# Minibinder variants against regulatory protein RecX

The target is regulatory protein RecX from a Thermotogota bacterium.

Target sequence: MRRRKNSPQDALKDVRRFLKYRARSVAEVVRKLSDFGYDQEVIDKTVETLKKTGEINDEEFAYIYASDMLTVYGYGPFAIRRKLTQLGIDEETALLAIDRVLSENDLNQVMLKILTLHKVSKGKIKDFLARRGFSYDQIRGLNIEGGA

Starting binder sequence: GVNYRRVYDRLFEFLRQVKQLYREALEKGLTKEEFREELKRAARAFRRSFLGDPEPSPEDKKHFLKVYGKHVGPRIERQAEKLEKAQQ

Predicted structure:
């Protein structure tokens, strides 16, 4: 397969279509352009342009993504951090985004919601929440011993 | 309540400043200790800026100081260690 895509304008058009469905990390955009066959110089210029316009922003992406993982899918901070790393978000950006999401939400309410949704028995609560990436301290705060 | 957007936007600005200072430290060939001291000065200036103009609400101040203490000091140490390793 021979690459013929060297136009920065074509690369911008392709990425903007990719961005229509959801926010994307810088790493996702770079990979998408590489898969389309654009040269590295074109990729770099396109990413620079999209950053300047604000169309891609890893800080905003990390917050949106972490918020969805916690509040919609019921995943804890360890799982969120791991996934953000896989998506190319640096550690400090990921940690600060997660800190914000945890500060904005009632974590006990989130954990109770996901336990109810999955009908988790009282004897399995600790293991279930740990596997979803919640810390021991967070699970302890839920008062799971009161439920026997 | 806490204006989380305001607090975290300011913290992200500081993180971006740290990244820029790291690049400059590499170019200048700063020692680990010289870079650590530069980051500490930047962190103190950042804290003064947040706390003084515009004046934050009591709730924003409390939350900011908590997040600042949790993230800024450990990041300074990690960045100083990163600089030292990059120069080996």
């Amino acid at each position: 397969m021979r690459r013929r895509k060297n136009s920065p304008q074509d690369a911008l058009k392709d990425v903007r279509r990719f961005l229509k469905y959801r926010a994307r990390s810088v790493a996702e955009v770079v990979r998408k352009l590489s898969d389309f066959g654009y040269d590295q110089e074109v990729i770099d210029k396109t990413v620079e342009t999209l950053k300047k316009t604000g169309e891609i922003n890893d800080e905003e992406f990390a917050y949106i993504y972490a918020s969805d993982m916690l509040t919609v899918y019921g995943y804890g901070p360890f799982a969120i951090r791991r996934k953000l790393t896989q998506l190319g978000i640096d550690e400090e950006t990921a940690l600060l985004a997660i800190d914000r999401v945890l500060s904005e939400n009632d974590l006990n309410q989130v954990m109770l919601k996901i336990l109810t949704l999955h009908k988790v028995s009282k004897g399995k609560i600790k293991d279930f929440l740990a596997r979803r990436g919640f810390s021991y301290d967070q699970i302890r705060g839920l008062n799971i011993e009161g439920g026997a | 309540g806490v204006n989380y957007r305001r607090v975290y936007d300011r913290l992200f600005e500081f993180l971006r400043q740290v990244k820029q200072l790291y690049r400059e430290a590499l170019e200048k060939g700063l020692t680990k200790e010289e870079f650590r001291e530069e980051l500490k000065r930047a962190a103190r200036a950042f804290r003064r800026s947040f706390l003084g103009d515009p004046e934050p609400s009591p709730e924003d101040k409390k939350h900011f100081l908590k997040v600042y203490g949790k993230h800024v000091g450990p990041r300074i140490e990690r960045q100083a260690e990163k600089l030292e390793k990059a120069q080996q």

All structures and outcomes here are computed predictions, and no binding measurement lies behind any of them.

## 1. R to A at position 5

If R to A at position 5 is tested, it should come out behind the baseline, meaning the best design so far, here the starting binder. R5 sits in the binder's first helix and only grazes the target's R100. With alanine, the complex cannot be modelled reliably. So light a contact between like charges does not explain the setback, though a long, charged side chain may suit this position for other reasons.

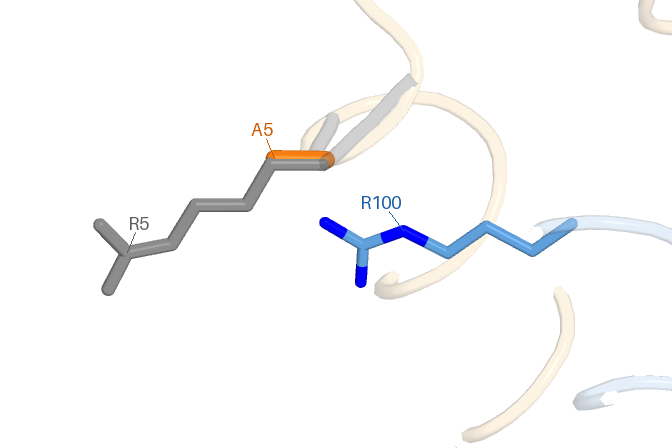
R to A at binder position 5 beside target R100, with the old side chain in gray, the new one in orange and target residues in blue. The close-ups each come from a single predicted structure, whose polar contacts are dashed; the text counts only contacts that most of the models share.

## 2. R to L at position 5

The predicted interaction between the target and the variant with R to L at position 5 suffers badly. Leucine restores some of the bulk that alanine lacks, yet again no dependable arrangement of the complex emerges. Bulk alone therefore seems not to be what the binder needs beside target R100. Both replacements remove a flexible, charged side chain, which may be their shared weakness.

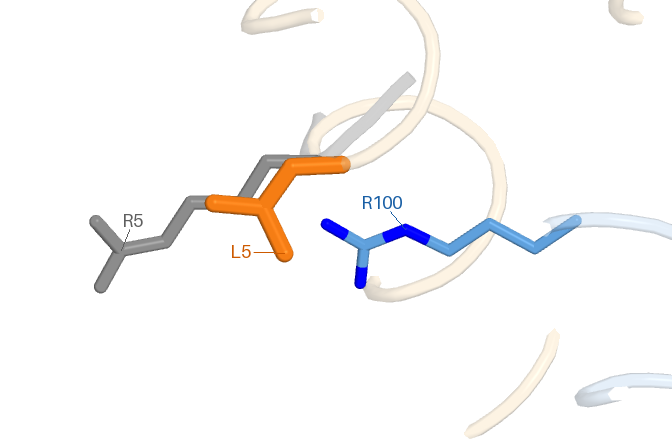
R to L at binder position 5 near target R100, with the variant laid onto the earlier design's pose.

## 3. Y to S at position 8

Where Y to S is made at position 8, the binder's predicted affinity drops sharply. Y8, in the first helix, lies against target L96, D99 and R100 and hydrogen bonds to target D99 and S103. The serine variant has no trustworthy placement on the target. Serine keeps a hydroxyl but holds it close to the backbone, so it probably can neither reach those partners nor cover the surface that the ring covers.

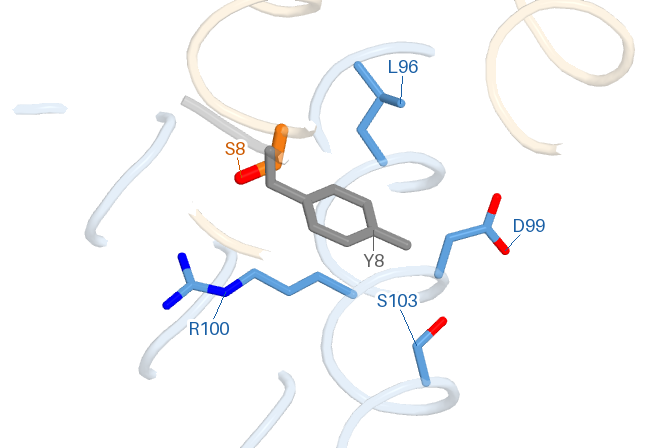
Y to S at binder position 8, with target L96, D99, R100 and S103.

## 4. Y to F at position 8

If the binder takes on Y to F at position 8, its engagement with the target will likely be severely impaired. Phenylalanine keeps the ring and removes only the hydroxyl that bonds to target D99 and S103, but the model no longer settles on a convincing complex. This suggests that the present baseline, with the particular contacts it has, leans heavily on those hydrogen bonds.

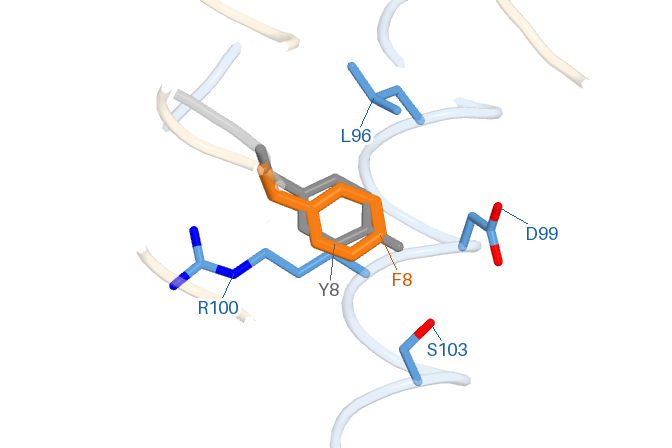
Y to F at binder position 8, with target L96, D99, R100 and S103.

## 5. F to I at position 12

F to I at position 12 is predicted to be a large regression from the baseline. F12, one turn further along the first helix, rests against target E59, T93, L96 and A97. With isoleucine, the binder's position on the target becomes uncertain. Being hydrophobic is apparently not enough here, and a side chain that branches next to the backbone may fit poorly where a flat ring lies.

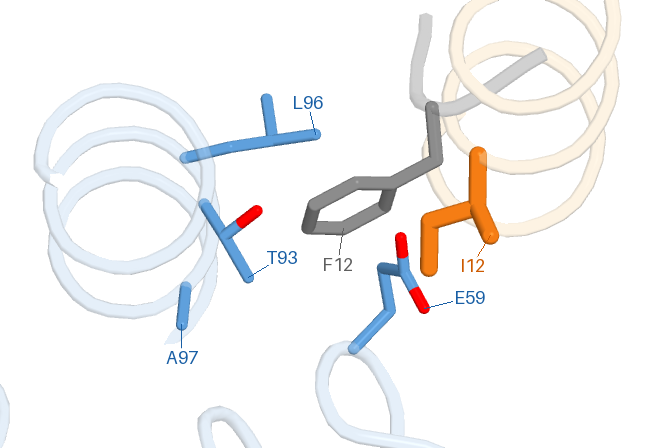
F to I at binder position 12, with target E59, T93, L96 and A97.

## 6. F to Q at position 12

If F to Q at position 12 is tested, it should fall behind the baseline. Glutamine still meets target E59 and L96 but gives up the ring's contacts with T93 and A97. Elsewhere, binder H63 loses its hydrogen bond to target S103. The thinner coverage and the lost bond could each contribute, and this variant does not separate them. The baseline keeps F12.

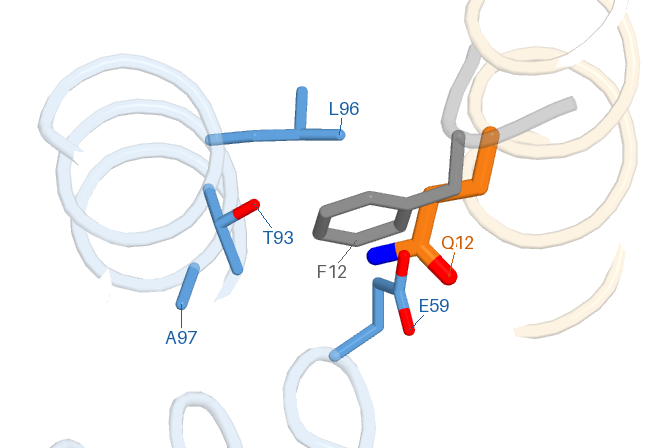
F to Q at binder position 12, with target E59, T93, L96 and A97.

## 7. H to F at position 63

The modelled interaction between the target and the variant with H to F at position 63 benefits. H63, in the binder's third helix, hydrogen bonds to target S103, whereas phenylalanine simply leans against that residue. Binder K19 also gains a hydrogen bond to target T93, while binder H71 loses contact with target L95.

A nonpolar ring may serve better because it covers the surface at S103 without having to shed tightly held water, although the shifts elsewhere could matter too. F63 joins the baseline.

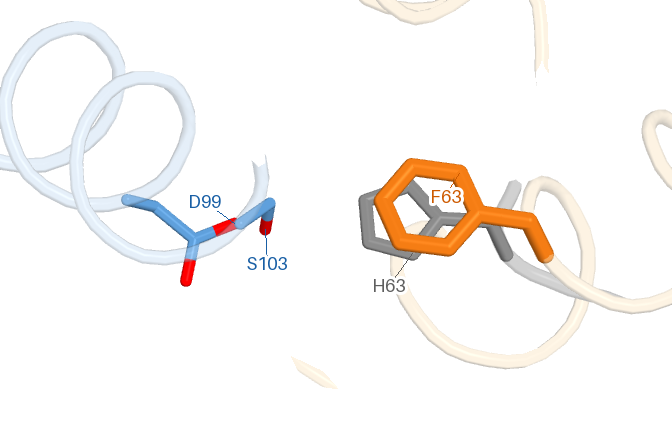
H to F at binder position 63, with target D99 and S103.

## 8. F to N at position 12

Where F to N is made at position 12, predicted affinity is roughly preserved. Asparagine touches only target E59, letting go of T93, L96 and A97. Binder L15 also loses its contact with target T93, and binder K19 its hydrogen bond to the same residue.

The contacts do not explain why this costs so little, particularly beside the glutamine result, although that comes from an earlier baseline. With no gain on offer, F12 stays.

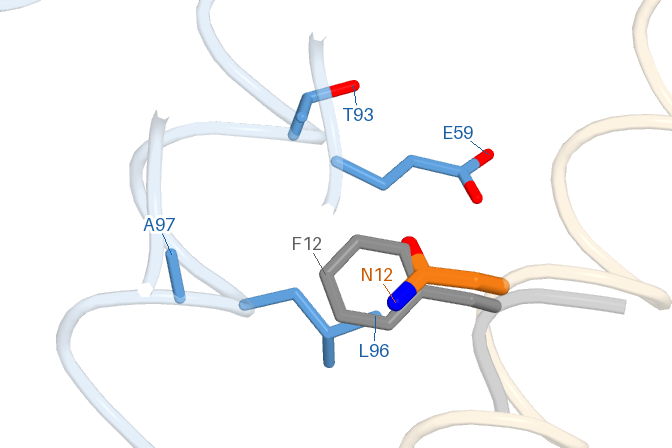
F to N at binder position 12, with target E59, T93, L96 and A97.

## 9. Y to H at position 8

If the binder takes on Y to H at position 8, its engagement with the target will likely be greatly weakened. No credible complex is obtained. Histidine is aromatic and can form hydrogen bonds, but it is shorter than tyrosine and its ring is more polar. It may both fall short of target D99 and S103 and make a poorer surface for target L96 and R100.

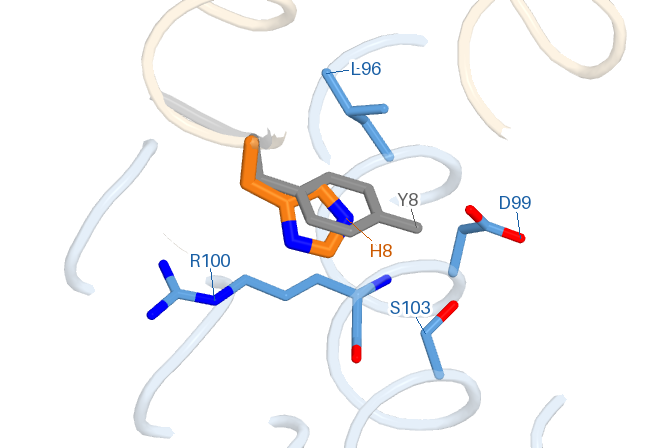
Y to H at binder position 8, laid onto the earlier design's pose, with target L96, D99, R100 and S103.

## 10. R to Y at position 16

R to Y at position 16 is computed to be a major step back from the baseline. R16, in the first helix, lies along target E59 and forms a salt bridge with it. The tyrosine variant cannot be placed on the target with confidence. A neutral, rigid ring cannot reproduce that charge pairing, which plausibly helps to fix the binder's position.

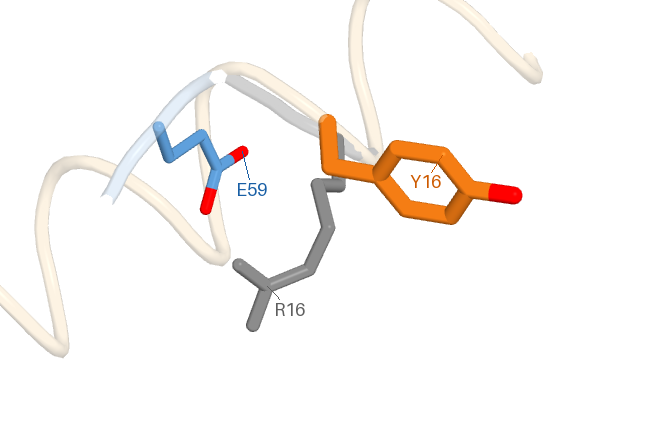
R to Y at binder position 16 near target E59, with the variant laid onto the earlier design's pose.

## 11. F to A at position 12

If F to A at position 12 is tested, it should trail the baseline. Alanine only brushes target E59 and L96 and no longer reaches T93 or A97. Binder L15 loses its contacts with target E92 and T93, while binder K70 gains contact with target D99.

Reduced packing is a possible cause, but asparagine also gives up most of the ring's contacts and holds level. Outcomes at this position do not follow side-chain size in a simple way.

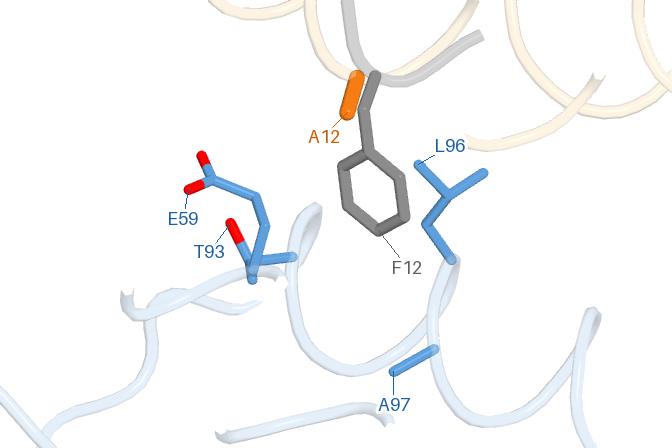
F to A at binder position 12, with target E59, T93, L96 and A97.

## 12. L to F at position 11

The predicted interaction between the target and the variant with L to F at position 11 benefits greatly. This first-helix position sits against target L96 both before and after the replacement, so new partners do not account for the gain.

The larger ring may fill the space beside L96 more completely, burying more of a hydrophobic side chain that is surrounded by many charged ones. It might also steady the binder's own fold. F11 is carried forward alongside F63.

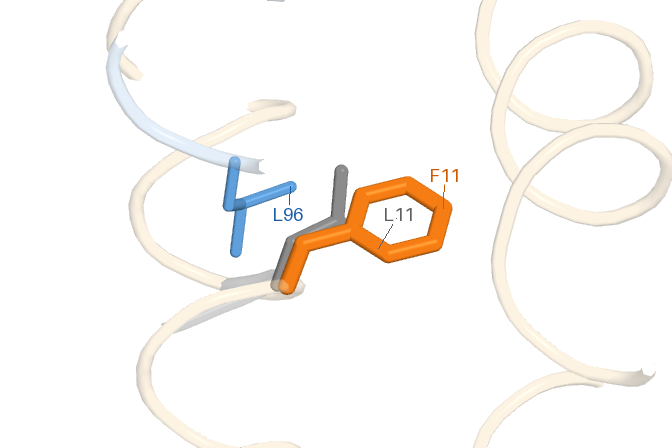
L to F at binder position 11, with target L96.

## 13. R to K at position 5

Where R to K is made at position 5, expected affinity holds about steady. Lysine rests against target R100, which arginine only skims, but the closer contact brings no clear benefit. Set beside alanine and leucine, both tried on the starting binder, this suggests that a long, positive side chain suits the position. Attraction to R100 cannot be the reason, since that residue is also positive. The baseline retains R5.

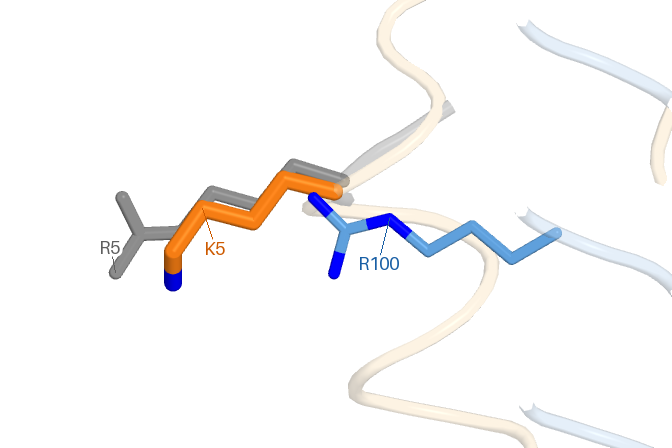
R to K at binder position 5, with target R100.

## 14. R to K at position 16

If the binder takes on R to K at position 16, its engagement with the target will likely be impaired. Lysine keeps the positive charge, but the salt bridge to target E59 disappears and only a glancing contact remains. Arginine's longer reach and broad guanidinium group probably let it pair with the carboxylate where lysine does not. The same replacement that is tolerated at position 5 thus carries a cost here, and R16 stays.

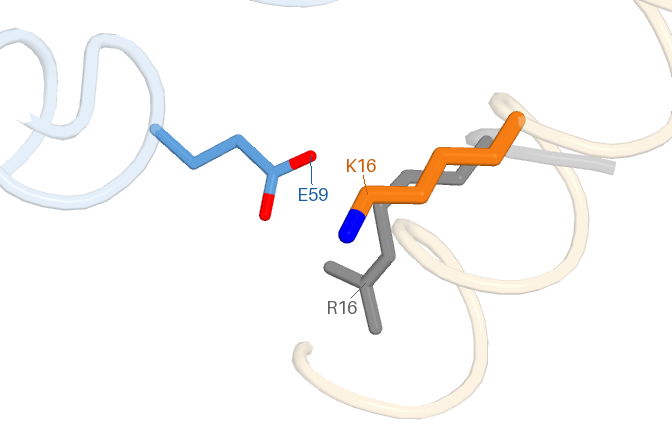
R to K at binder position 16, with target E59.

## 15. R to M at position 75

R to M at position 75 is predicted to be an improvement on the baseline. R75, in the third helix, lies against target E92 and forms a salt bridge with it. Methionine keeps the packing and gives up the charge. Binder Q79 gains a hydrogen bond to target E92, and binder L15 gains contact with target L96 as binder Y8 loses it.

Binder R78 still forms a salt bridge with E92, so the charge at position 75 may be redundant. Methionine can cover the nonpolar stem of the glutamate while its neighbours satisfy the carboxylate. M75 enters the baseline.

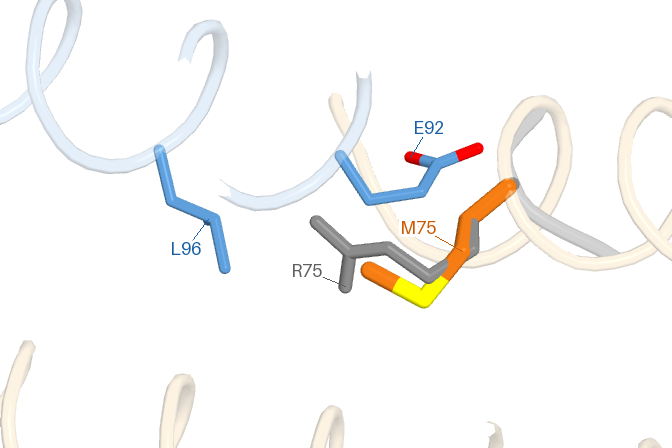
R to M at binder position 75, with target E92 and L96.

## 16. Y to F at position 4

If Y to F at position 4 is tested, it should come out about level with the baseline. Y4, near the start of the first helix, sits against target S103 and E104 and hydrogen bonds to the backbone of S103. Phenylalanine loses the bond but keeps the packing. The ring therefore seems to do most of the work at this end of the interface. Y4 is left in place.

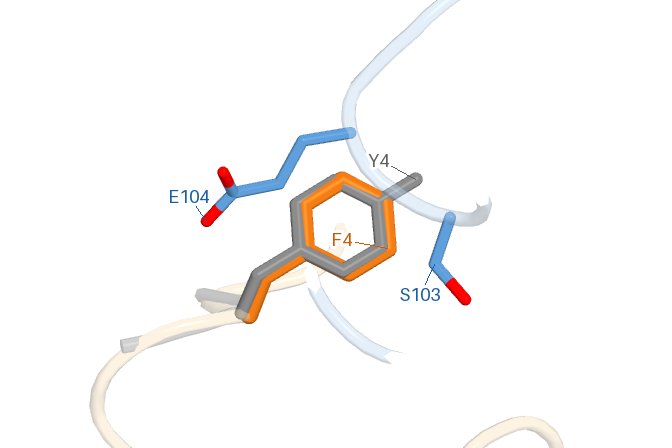
Y to F at binder position 4, with target S103 and E104.

## 17. Y to F at position 8

The computed interaction between the target and the variant with Y to F at position 8 is essentially unaffected on the current baseline. The hydrogen bonds to target D99 and S103 go, but the ring stays against D99 and R100 and regains contact with L96. Binder K70 adds packing with target D99, and binder H71 with target L96.

The same replacement is very damaging in variant 4. The baseline has since acquired F63, F11 and M75, and their added nonpolar surface may make the hydroxyl dispensable, though no variant shows which of them is responsible. Y8 is kept.

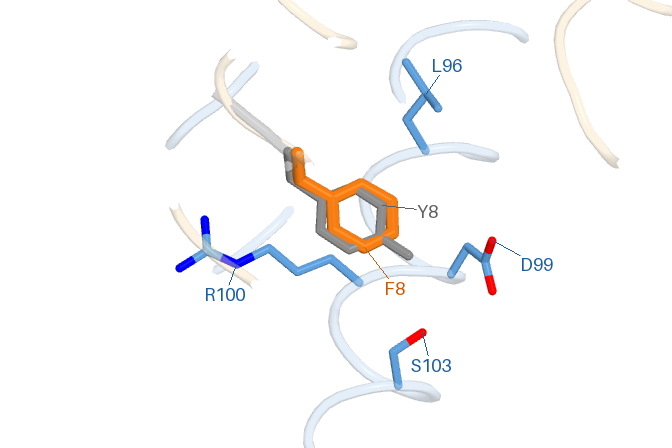
Y to F at binder position 8, with target L96, D99, R100 and S103.

## 18. R to K at position 47

Where R to K is made at position 47, predicted affinity is about unchanged. The position lies in the binder's second helix, and neither side chain makes lasting contact with the target. Little effect is expected from a replacement that keeps the charge and sits away from the interface. R47 remains.

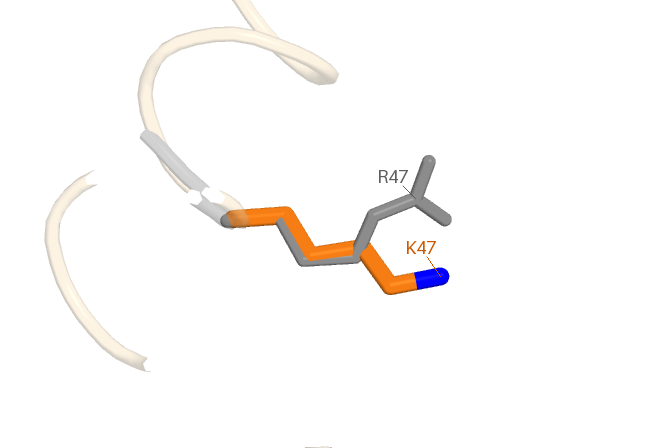
R to K at binder position 47, with no target residue close enough to be drawn.

## Overall best design

The best design is variant 15, which combines H to F at position 63, L to F at position 11 and R to M at position 75. It is predicted to be far better than the starting binder, and its interface is modelled with confidence.

Final binder sequence: GVNYRRVYDRFFEFLRQVKQLYREALEKGLTKEEFREELKRAARAFRRSFLGDPEPSPEDKKFFLKVYGKHVGPMIERQAEKLEKAQQ

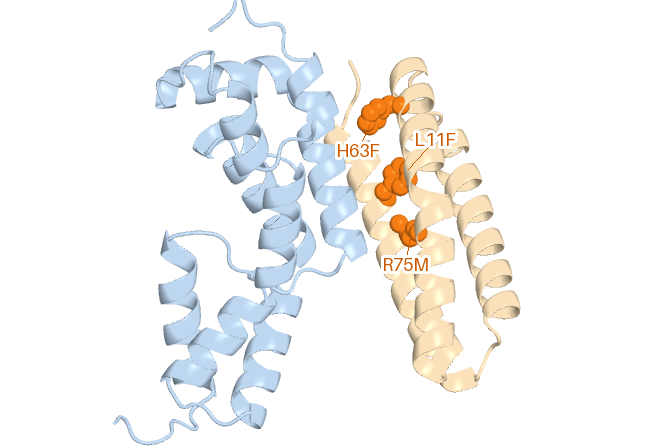
The whole final complex, with the target in pale blue, the binder in pale orange and the side chains that differ from the start as orange spheres.

## What the predictions favor against RecX

The predictions favor a binder that lays its first and third helices along the target's helical surface from E92 to E104, while also reaching D90 and E59. At the centre, they favor generous hydrophobic cover for target L96 from binder F11, F12 and L15, with F11 giving the largest gain. Phenylalanine is the safest choice at binder position 12: isoleucine, glutamine and alanine all fare worse, and asparagine's level result is unexplained.

Toward target D99 and S103, aromatic rings are favored at binder positions 4, 8 and 63. Tyrosine and phenylalanine both serve at position 4, and phenylalanine beats histidine at position 63. Tyrosine is the dependable choice at position 8, where phenylalanine is tolerated only in the improved binder and serine and histidine are best avoided.

Around this centre, the model pairs positive binder residues with the target's acids: R16 with E59, K19 with D90, K70 with D99 and R78 with E92. Of these, only R16 is probed, and neither lysine nor tyrosine can stand in for it. Not every salt bridge needs keeping, since methionine is favored at binder position 75, where R78 and Q79 attend to target E92. Binder position 5 favors arginine or lysine over alanine or leucine, a warning against treating a lightly contacting residue as free to change.